# Mutating an antibody Fv against hemerythrin

The target was a hemerythrin from Thermanaerothrix, a member of a family of helical, non-heme iron proteins. The sequence used may represent a single domain.

Target sequence: MFAWSPIYSIGVEQYDEQHKRLFAIAQKLYDAMSAGQGRAVLNEIFDELIEYTRTHFASEEALMVRYAYPDYEAHRLQHEDLTRQVLELRDKYHNGQIALSIPVMNFLKDWLRNHIYESDKRYGQYLNQKGVR

The binding site lay across helices rich in charged side chains, many of them acidic, with nonpolar residues scattered between. The binder was an antibody Fv, made of the variable domains of a heavy chain (HC) and a light chain (LC).

Starting design: VH: DVQLQESGPSLVKPSQTLSLTCSVTGDDIRYRSASWIRKFPGNRLEYMGYVRISGKGIYNPSLKSRISITRDTSKNQYYLDLNSVTTEDTATYYCANRLLEYWGQGTLVTVSA VL: DIVLTQSPATLSVTPGNSVSLSCRASQSIWSNLHWYQQKSHESPRLLIKYVAVLLSGIPSRFSGSGSGTDFTLSINSVETEDFGMYFCQQLESDIFTFGGGTKLEIK

A model of the two together, with the target as the first chain:
Amino acid sequence: MFAWSPIYSIGVEQYDEQHKRLFAIAQKLYDAMSAGQGRAVLNEIFDELIEYTRTHFASEEALMVRYAYPDYEAHRLQHEDLTRQVLELRDKYHNGQIALSIPVMNFLKDWLRNHIYESDKRYGQYLNQKGVR
Amino acid sequence: DVQLQESGPSLVKPSQTLSLTCSVTGDDIRYRSASWIRKFPGNRLEYMGYVRISGKGIYNPSLKSRISITRDTSKNQYYLDLNSVTTEDTATYYCANRLLEYWGQGTLVTVSA
Amino acid sequence: DIVLTQSPATLSVTPGNSVSLSCRASQSIWSNLHWYQQKSHESPRLLIKYVAVLLSGIPSRFSGSGSGTDFTLSINSVETEDFGMYFCQQLESDIFTFGGGTKLEIK
């Protein structure tokens, strides 16, 4: 479901490793759901995903400031929107409004892909032009 | 303007449980993570662990059998419990946000018979 | 376990001179490094996040550089208010670690 592929690389090793970790946590959530593990286990993995997402976004935003990335504000706003989306999903799940299901996992897959494809690839190209790999 | 303030006893006897409170003003901790850090005599800093937004504590392996980090969102407070203390647990204890961007003032806890 | 080694342990400087403080990591931490200042009887104060990003209100005489395993905090034209302890901290792993600190003192 959330297997890493070289197509997701943005050309910056640091962030490729962080993206791999995001995929691994999301895959762990999918595997636990598919194995019928209980809500306490699923809650812990989902919150791990959210916590690492915030850490990852903070790291990206700091490096954007360091290298004066021209589209920093637009990228930061995308991070805020992506964070809002996953927190709303968490609240619905915790409130019992939804269950974890294949449609929810597809949403998380698209959510991760949108982060990488919509913004991070351009950012990776900018960093490469600054000599960062 | 977010502020954190540690409170609790300044003196604890060996083998007892050290219990500290971190009170937060200027923010709602419901969607936040927070960390506990201590500074030993001699200026060594140790990251003790943090609590996730779910309320689950994640602990430094060196402390895992003795430590509990919890919260009460209705009181806007975080808590640290450290069991079975020894004189080696004498330190200044701090709470901070998850990424250690802002810290409380710290509270000195002495473990002495 | 990610070990951070700070050097020197003590650095004596005359105000007005410039200094560099070293922090070395036992493995790559990329750019996941913070720098703190701590004065006597105060809490640690975050100076620089992610190697090089100064926090609001931190004087521009402070700067950071490095990546991977080798990091430097630089203070150009040290002022008397800069004396105290300086710590580096990694945030690559879930459980953070700190360097042993560098004491910056008046010569």
């Amino acid at each position: 479901m959330f297997a890493w592929s070289p197509i997701y690389s943005i050309g910056v090793e640091q962030y490729d490793e962080q993206h791999k970790r995001l995929f691994a946590i999301a895959q762990k959530l999918y595997d636990a759901m598919s194995a019928g593990q209980g809500r306490a286990v699923l809650n812990e993995i989902f919150d791990e995903l959210i916590e690492y997402t915030r850490t990852h976004f903070a790291s990206e935003e700091a490096l954007m400031v360091r290298y004066a990335y021209p589209d920093y504000e637009a990228h930061r706003l995308q991070h805020e929107d992506l964070t809002r989306q996953v927190l709303e999903l968490r609240d619905k799940y915790h409130n019992g409004q939804i269950a974890l299901s294949i449609p929810v996992m597809n949403f998380l897959k698209d959510w991760l892909r949108n982060h990488i494809y919509e913004s991070d690839k351009r950012y990776g190209q900018y960093l490469n032009q600054k000599g960062v790999r | 303007d977010v502020q954190l303030q540690e409170s609790g006893p300044s003196l604890v006897k060996p083998s007892q449980t050290l219990s500290l409170t971190c009170s937060v003003t200027g923010d709602d901790i419901r969607y936040r993570s927070a960390s506990w850090i201590r500074k030993f005599p001699g200026n060594r800093l140790e990251y003790m662990g943090y609590v996730r937004i779910s309320g689950k504590g994640i602990y430094n392996p060196s402390l895992k059998s003795r430590i509990s980090i919890t919260r009460d969102t209705s009181k806007n407070q975080y808590y640290l419990d450290l069991n079975s203390v020894t004189t080696e647990d004498t330190a200044t204890y701090y709470c901070a946000n998850r990424l250690l961007e802002y810290w409380g003032q710290g509270t000195l806890v002495t473990v002495s018979a | 376990d990610i070990v951070l080694t700070q050097s020197p342990a003590t650095l004596s400087v005359t105000p007005g001179n410039s200094v560099s403080l070293s922090c070395r990591a036992s493995q790559s931490i990329w750019s996941n490094l913070h720098w703190y200042q701590q004065k006597s009887h105060e809490s640690p104060r975050l100076l620089i996040k992610y190697v090089a990003v100064l926090l609001s209100g931190i004087p521009s005489r402070f700067s950071g550089s490095g990546s991977g395993t080798d990091f430097t905090l630089s203070i150009n034209s040290v002022e008397t208010e800069d004396f105290g302890m300086y710590f580096c901290q990694q945030l690559e792993s879930d459980i953070f670690t700190f360097g042993g600190g560098t004491k910056l003192e008046i010569k």

Binder residues carry the prefix HC or LC, and all others belong to the target. Numbering is sequential along each chain and follows no antibody scheme. All structures and effects on binding were computed predictions, not measurements.

In the starting model, the first and second HC complementarity-determining regions (CDR-H1 and CDR-H2) faced the target from E44 to R54 and reached R90 and D91. CDR-L2 lay along the stretch from A58 to R66, while CDR-L1 met E13 and Q14 and CDR-L3 met R21. Each variant was made from the best design so far and compared with it.

## HC L99→R

In the presence of HC L99→R, predicted binding to the target was greatly diminished. The leucine, in CDR-H3, had only grazed target T55 and A58, yet with arginine there the Fv could no longer be placed reliably. A long, charged side chain was probably hard to accommodate beside these small, uncharged residues. The starting design was kept.

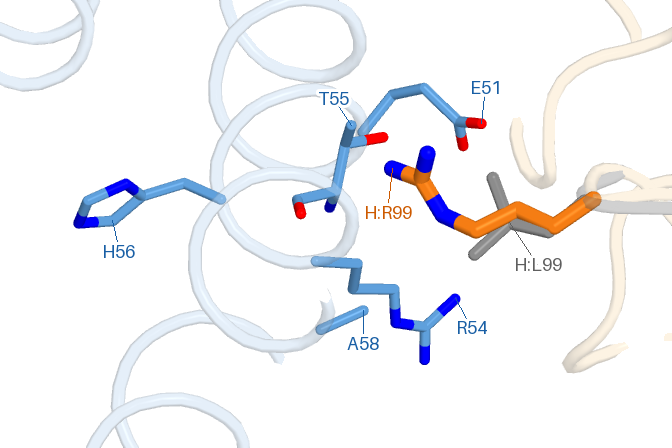
HC L99→R laid onto the earlier design's pose near target E51, R54, T55 and A58, with the old side chain in gray, the new one in orange and target residues in blue. Each close-up shows one of several predicted models, with close polar atoms joined by dashes; the description keeps to bonds found in a majority of the models.

## HC Y50→S and HC R98→K

For the variant with HC Y50→S and HC R98→K, predicted affinity fell steeply relative to the best design so far. HC Y50, in CDR-H2, had lightly touched target E51, and HC R98, in CDR-H3, had made no consistent contact. The variant gave no dependable model of the complex.

Such sparse contacts did not explain the loss. Either residue may have supported the shape of the binding loops, but their effects could not be separated. Neither mutation was retained.

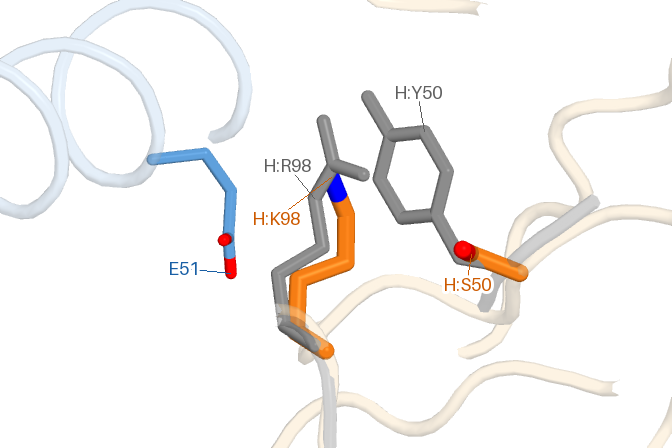
HC Y50→S and HC R98→K, shown with target E51.

## LC L55→E

The binder bearing LC L55→E was predicted to stick to the target better than the best design so far. Neither leucine nor glutamate at this CDR-L2 position made a lasting target contact, and elsewhere HC I53 stopped packing against target R90. The contacts therefore offered no explanation for the gain, although the added charge might have acted indirectly on the loop. The mutation was carried forward.

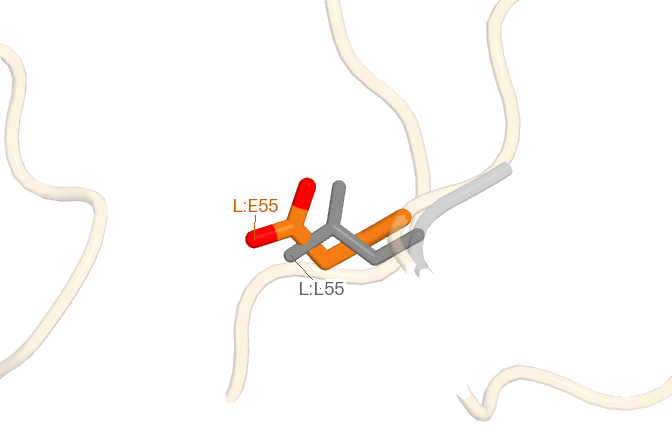
LC L55→E, with no target residue near enough to be drawn.

## HC R52→K and LC W30→R

In the presence of HC R52→K and LC W30→R, modelled binding appeared much weaker. HC R52, in CDR-H2, had rested against target E48 and E51 and formed a salt bridge with E48. LC W30, in CDR-L1, had covered target E13 and Q14. After mutation, the position of the Fv was uncertain.

Lysine keeps arginine's charge but lacks its broad guanidinium group, and arginine cannot reproduce tryptophan's aromatic face. Either change could have been responsible, and both were discarded.

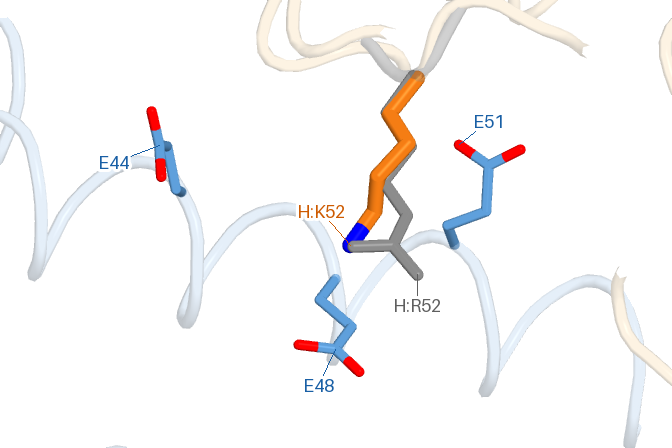
HC R52→K laid onto the earlier design's pose beside target E44, E48 and E51.

## LC Y50→P and LC D94→N

For the variant with LC Y50→P and LC D94→N, computed affinity dropped sharply. LC Y50, in CDR-L2, had lain across target A58, S59 and A62, whose small side chains leave room for an aromatic ring. LC D94, in CDR-L3, had formed a salt bridge with target R21. No reliable bound arrangement emerged for the variant.

Proline removed the aromatic surface and may have distorted the backbone, while asparagine removed the charge needed for the salt bridge. The pair was not kept.

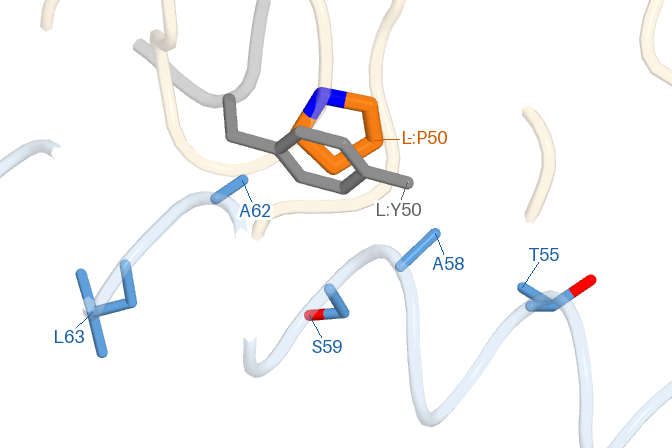
LC Y50→P, shown with target T55, A58, S59, A62 and L63.

## HC I53→L and LC E92→K

The binder bearing HC I53→L and LC E92→K was expected to hold the target more tightly than the best design so far. In CDR-H2, the isoleucine had packed against target D47 and I50, whereas the leucine met D47 and E51. Its neighbours also changed their contacts: HC R52 gained salt bridges with E44 and E51, and HC S54 gained a backbone hydrogen bond to D47.

LC position 92, in CDR-L3, had no persistent target contact before or after. Leucine's different branching may have reseated CDR-H2, and the charge reversal may have suited the acidic site at a distance. Neither could be credited alone, and both were carried forward.

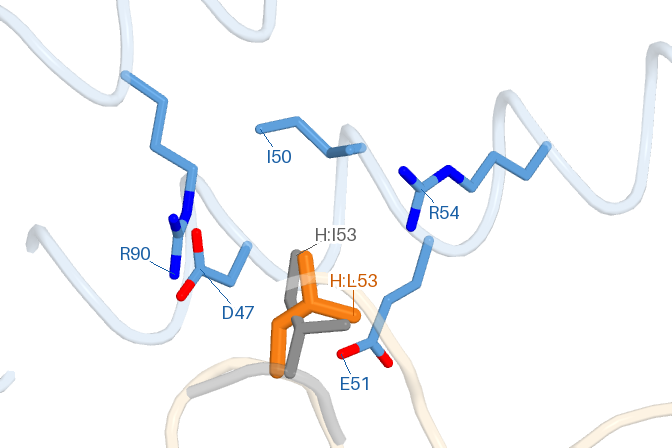
HC I53→L among target D47, I50, E51, R54 and R90.

## HC R32→N

In the presence of HC R32→N, predicted binding appeared essentially unaffected. The CDR-H1 arginine had sat close to the like charge of target R54. Asparagine removed that pairing but formed no regular contact of its own, and the result suggested that any repulsion had cost little. HC R32 was left in place.

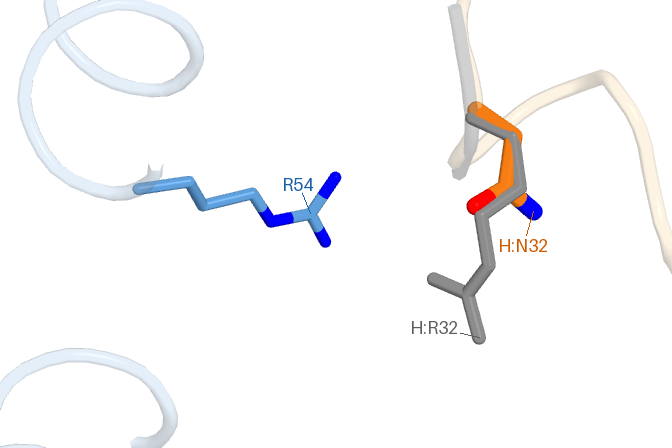
HC R32→N beside target R54.

## HC S54→G

For the HC S54→G variant, predicted affinity rose relative to the best design so far. The CDR-H2 serine had packed against target E44 and D47, with a backbone hydrogen bond to D47. Glycine merely brushed D47 and R90. Meanwhile, HC L53 gained packing against I50, and HC R52 lost its salt bridges with E44 and E48 along with its proximity to the like-charged R21.

Having no side chain, glycine may have let the loop settle and bring the neighbouring leucine onto nonpolar surface. The mutation was carried forward, an example of a design improving even as polar contacts disappeared.

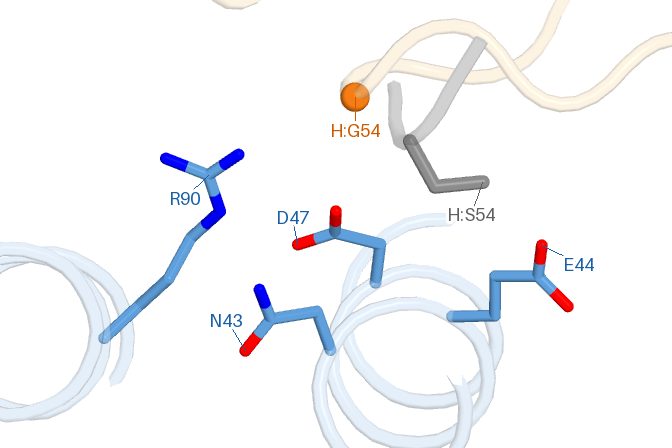
HC S54→G, shown with target N43, E44, D47 and R90.

## HC L99→I and LC D94→E

The binder bearing HC L99→I and LC D94→E was predicted to stick about as well as the best design so far. Isoleucine kept a faint contact with target A58 but not with T55. Glutamate preserved the negative charge yet lost the salt bridge with R21, and elsewhere HC L53 ceased to pack against E51.

Unless the mutations offset each other, that salt bridge was dispensable, which hinted that LC Y50→P had been the more damaging half of the earlier pair. Neither new mutation was adopted.

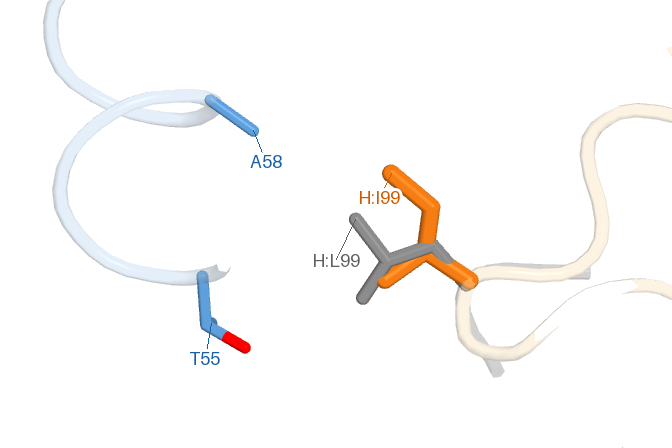
HC L99→I beside target T55 and A58.

## HC G54→D

In the presence of HC G54→D, computed binding was severely diminished. Glycine had made only glancing contact with target D47 and R90, and the aspartate variant could not be positioned with confidence. The new carboxylate would have lain near target E44 and D47, so repulsion and crowding were plausible causes. This fitted the order of preference at the position: glycine, then serine, then aspartate. Glycine was retained.

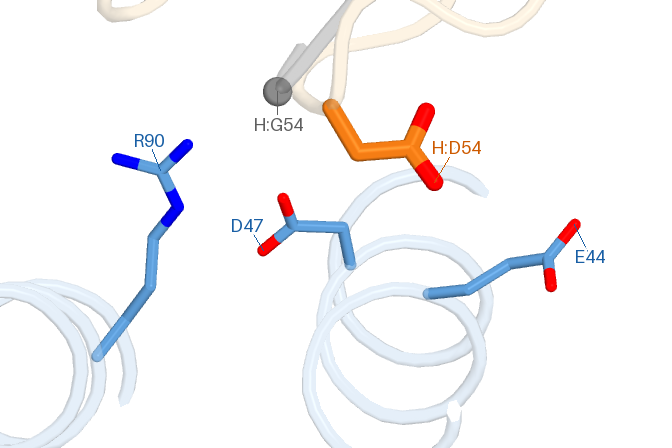
HC G54→D, shown with target E44, D47 and R90.

## HC R98→N and LC S31→H

For the variant with HC R98→N and LC S31→H, modelled affinity fell. HC R98 had by now been in marginal contact with target E51, and asparagine formed a hydrogen bond to it. In CDR-L1, LC S31 had hydrogen-bonded to target Q14 and rested on L63. Histidine kept the L63 contact, made a backbone hydrogen bond to Q14 and added a hydrogen bond to R66, while LC V53 lost its packing against V65.

The lost packing, or the removal of a positive charge facing an acidic surface, may have outweighed the new hydrogen bonds. Both mutations were dropped.

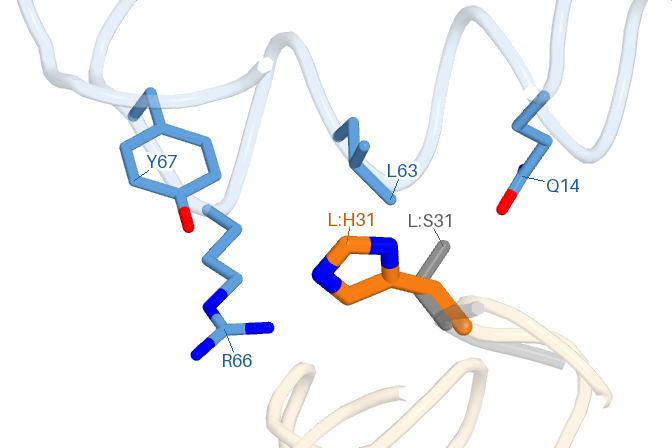
LC S31→H among target Q14, L63, R66 and Y67.

## LC S31→N

The binder bearing LC S31→N was expected to bind about as well as the best design so far. Asparagine preserved serine's contacts with target Q14 and L63, adding a backbone hydrogen bond to Q14 and a hydrogen bond to R66. Interfacial hydrogen bonds often just replace bonds to water, which may be why these brought no clear advantage. Serine stayed.

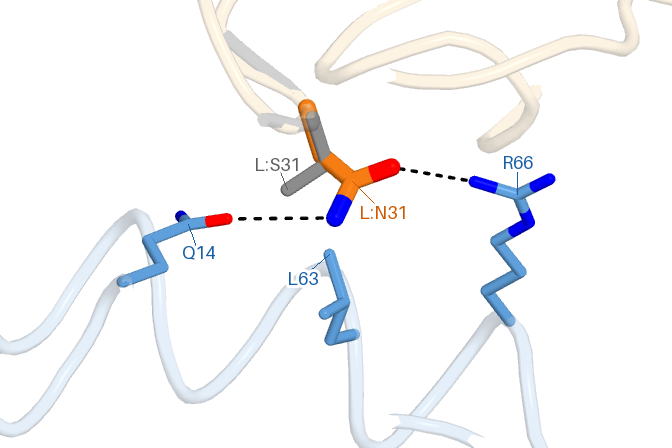
LC S31→N, shown with target Q14, L63 and R66.

## HC L53→W and LC Y50→W

In the presence of HC L53→W and LC Y50→W, predicted binding was far weaker. HC L53 had packed against target D47, I50 and E51, and tryptophan exchanged the E51 contact for L87. LC W50 covered A58, S59 and A62, just as tyrosine had. Elsewhere, target E51 gained a hydrogen bond from HC Y50 and a salt bridge from HC R52, and LC S31 gained a backbone hydrogen bond to Q14.

These contacts did not readily account for so large a loss, though either larger ring might have fitted poorly. The variant was set aside.

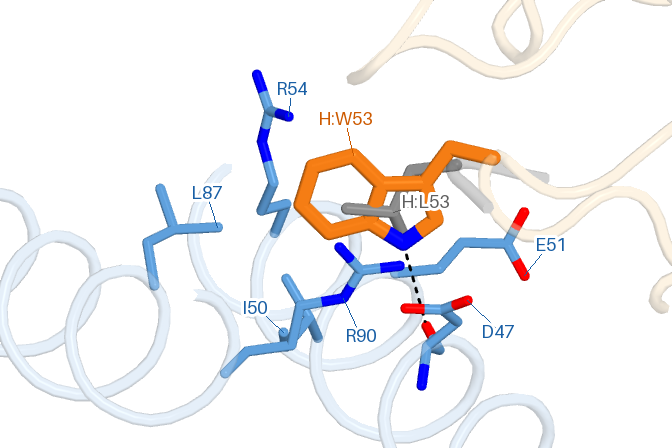
HC L53→W among target D47, I50, E51 and L87.

## HC L53→W and HC K56→R

For the variant with HC L53→W and HC K56→R, computed affinity fell far below that of the best design so far. Tryptophan packed against target I50 and L87, giving up leucine's contacts with D47 and E51. In the same loop, HC K56 had leaned on E44, and arginine formed a salt bridge there. HC Y50 and HC R52 again gained their polar contacts with E51, while LC S31 lost its hydrogen bond to Q14.

Both variants containing HC W53 fared badly, which suggested excess bulk at that position, although the mutation was never tested alone. Neither change was kept.

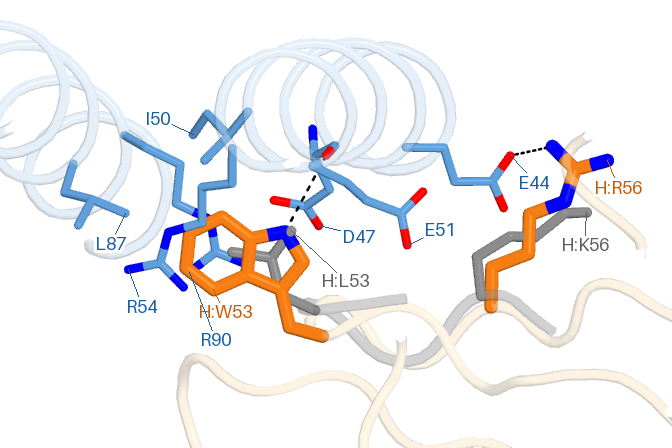
HC L53→W and HC K56→R, shown with target E44, D47, I50, E51 and L87.

## LC L55→E, HC I53→L, LC E92→K and HC S54→G together

The best design overall combined these four mutations. It was predicted to bind far better than the starting design, and its interface was modelled with confidence.

Final design: VH: DVQLQESGPSLVKPSQTLSLTCSVTGDDIRYRSASWIRKFPGNRLEYMGYVRLGGKGIYNPSLKSRISITRDTSKNQYYLDLNSVTTEDTATYYCANRLLEYWGQGTLVTVSA VL: DIVLTQSPATLSVTPGNSVSLSCRASQSIWSNLHWYQQKSHESPRLLIKYVAVLESGIPSRFSGSGSGTDFTLSINSVETEDFGMYFCQQLKSDIFTFGGGTKLEIK

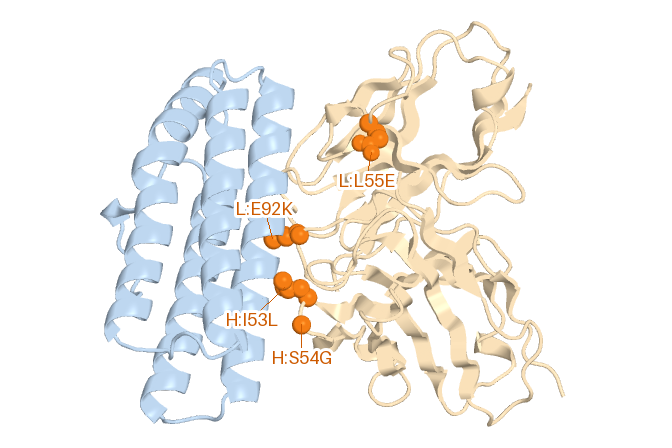
The whole final complex, with the target in pale blue, the binder in pale orange and side chains that differ from the start as orange spheres.

## What the predictions favored

Against the acidic stretch from target E44 to E51, the predictions favored a CDR-H2 with arginine at HC 52, a medium-sized aliphatic residue at HC 53 reaching I50, and glycine at HC 54. HC K56 rested on E44, HC S33 and HC Y50 met E51, and HC Y31 hydrogen-bonded to R54 and D91. Near T55 and A58, HC 99 accepted leucine or isoleucine.

The favored light chain placed aromatic LC W30 against target E13, Q14 and E17, and LC Y50 over A58, S59 and A62. The small nonpolar residues LC 51 to 53 gathered around R66, and either serine or asparagine at LC 31 served Q14 and L63. LC D94 paired with R21 but seemed less important. LC E55 and LC K92 belonged to the best design without steadily touching the target.

The clearest things to avoid were arginine at HC 99 and aspartate at HC 54. Paired mutations also cast suspicion on tryptophan at HC 53, proline at LC 50 and the replacement of HC Y50, HC R52, HC R98 or LC W30. Overall, the predictions appeared to favor side chains of suitable size and charge over the addition of hydrogen bonds or salt bridges.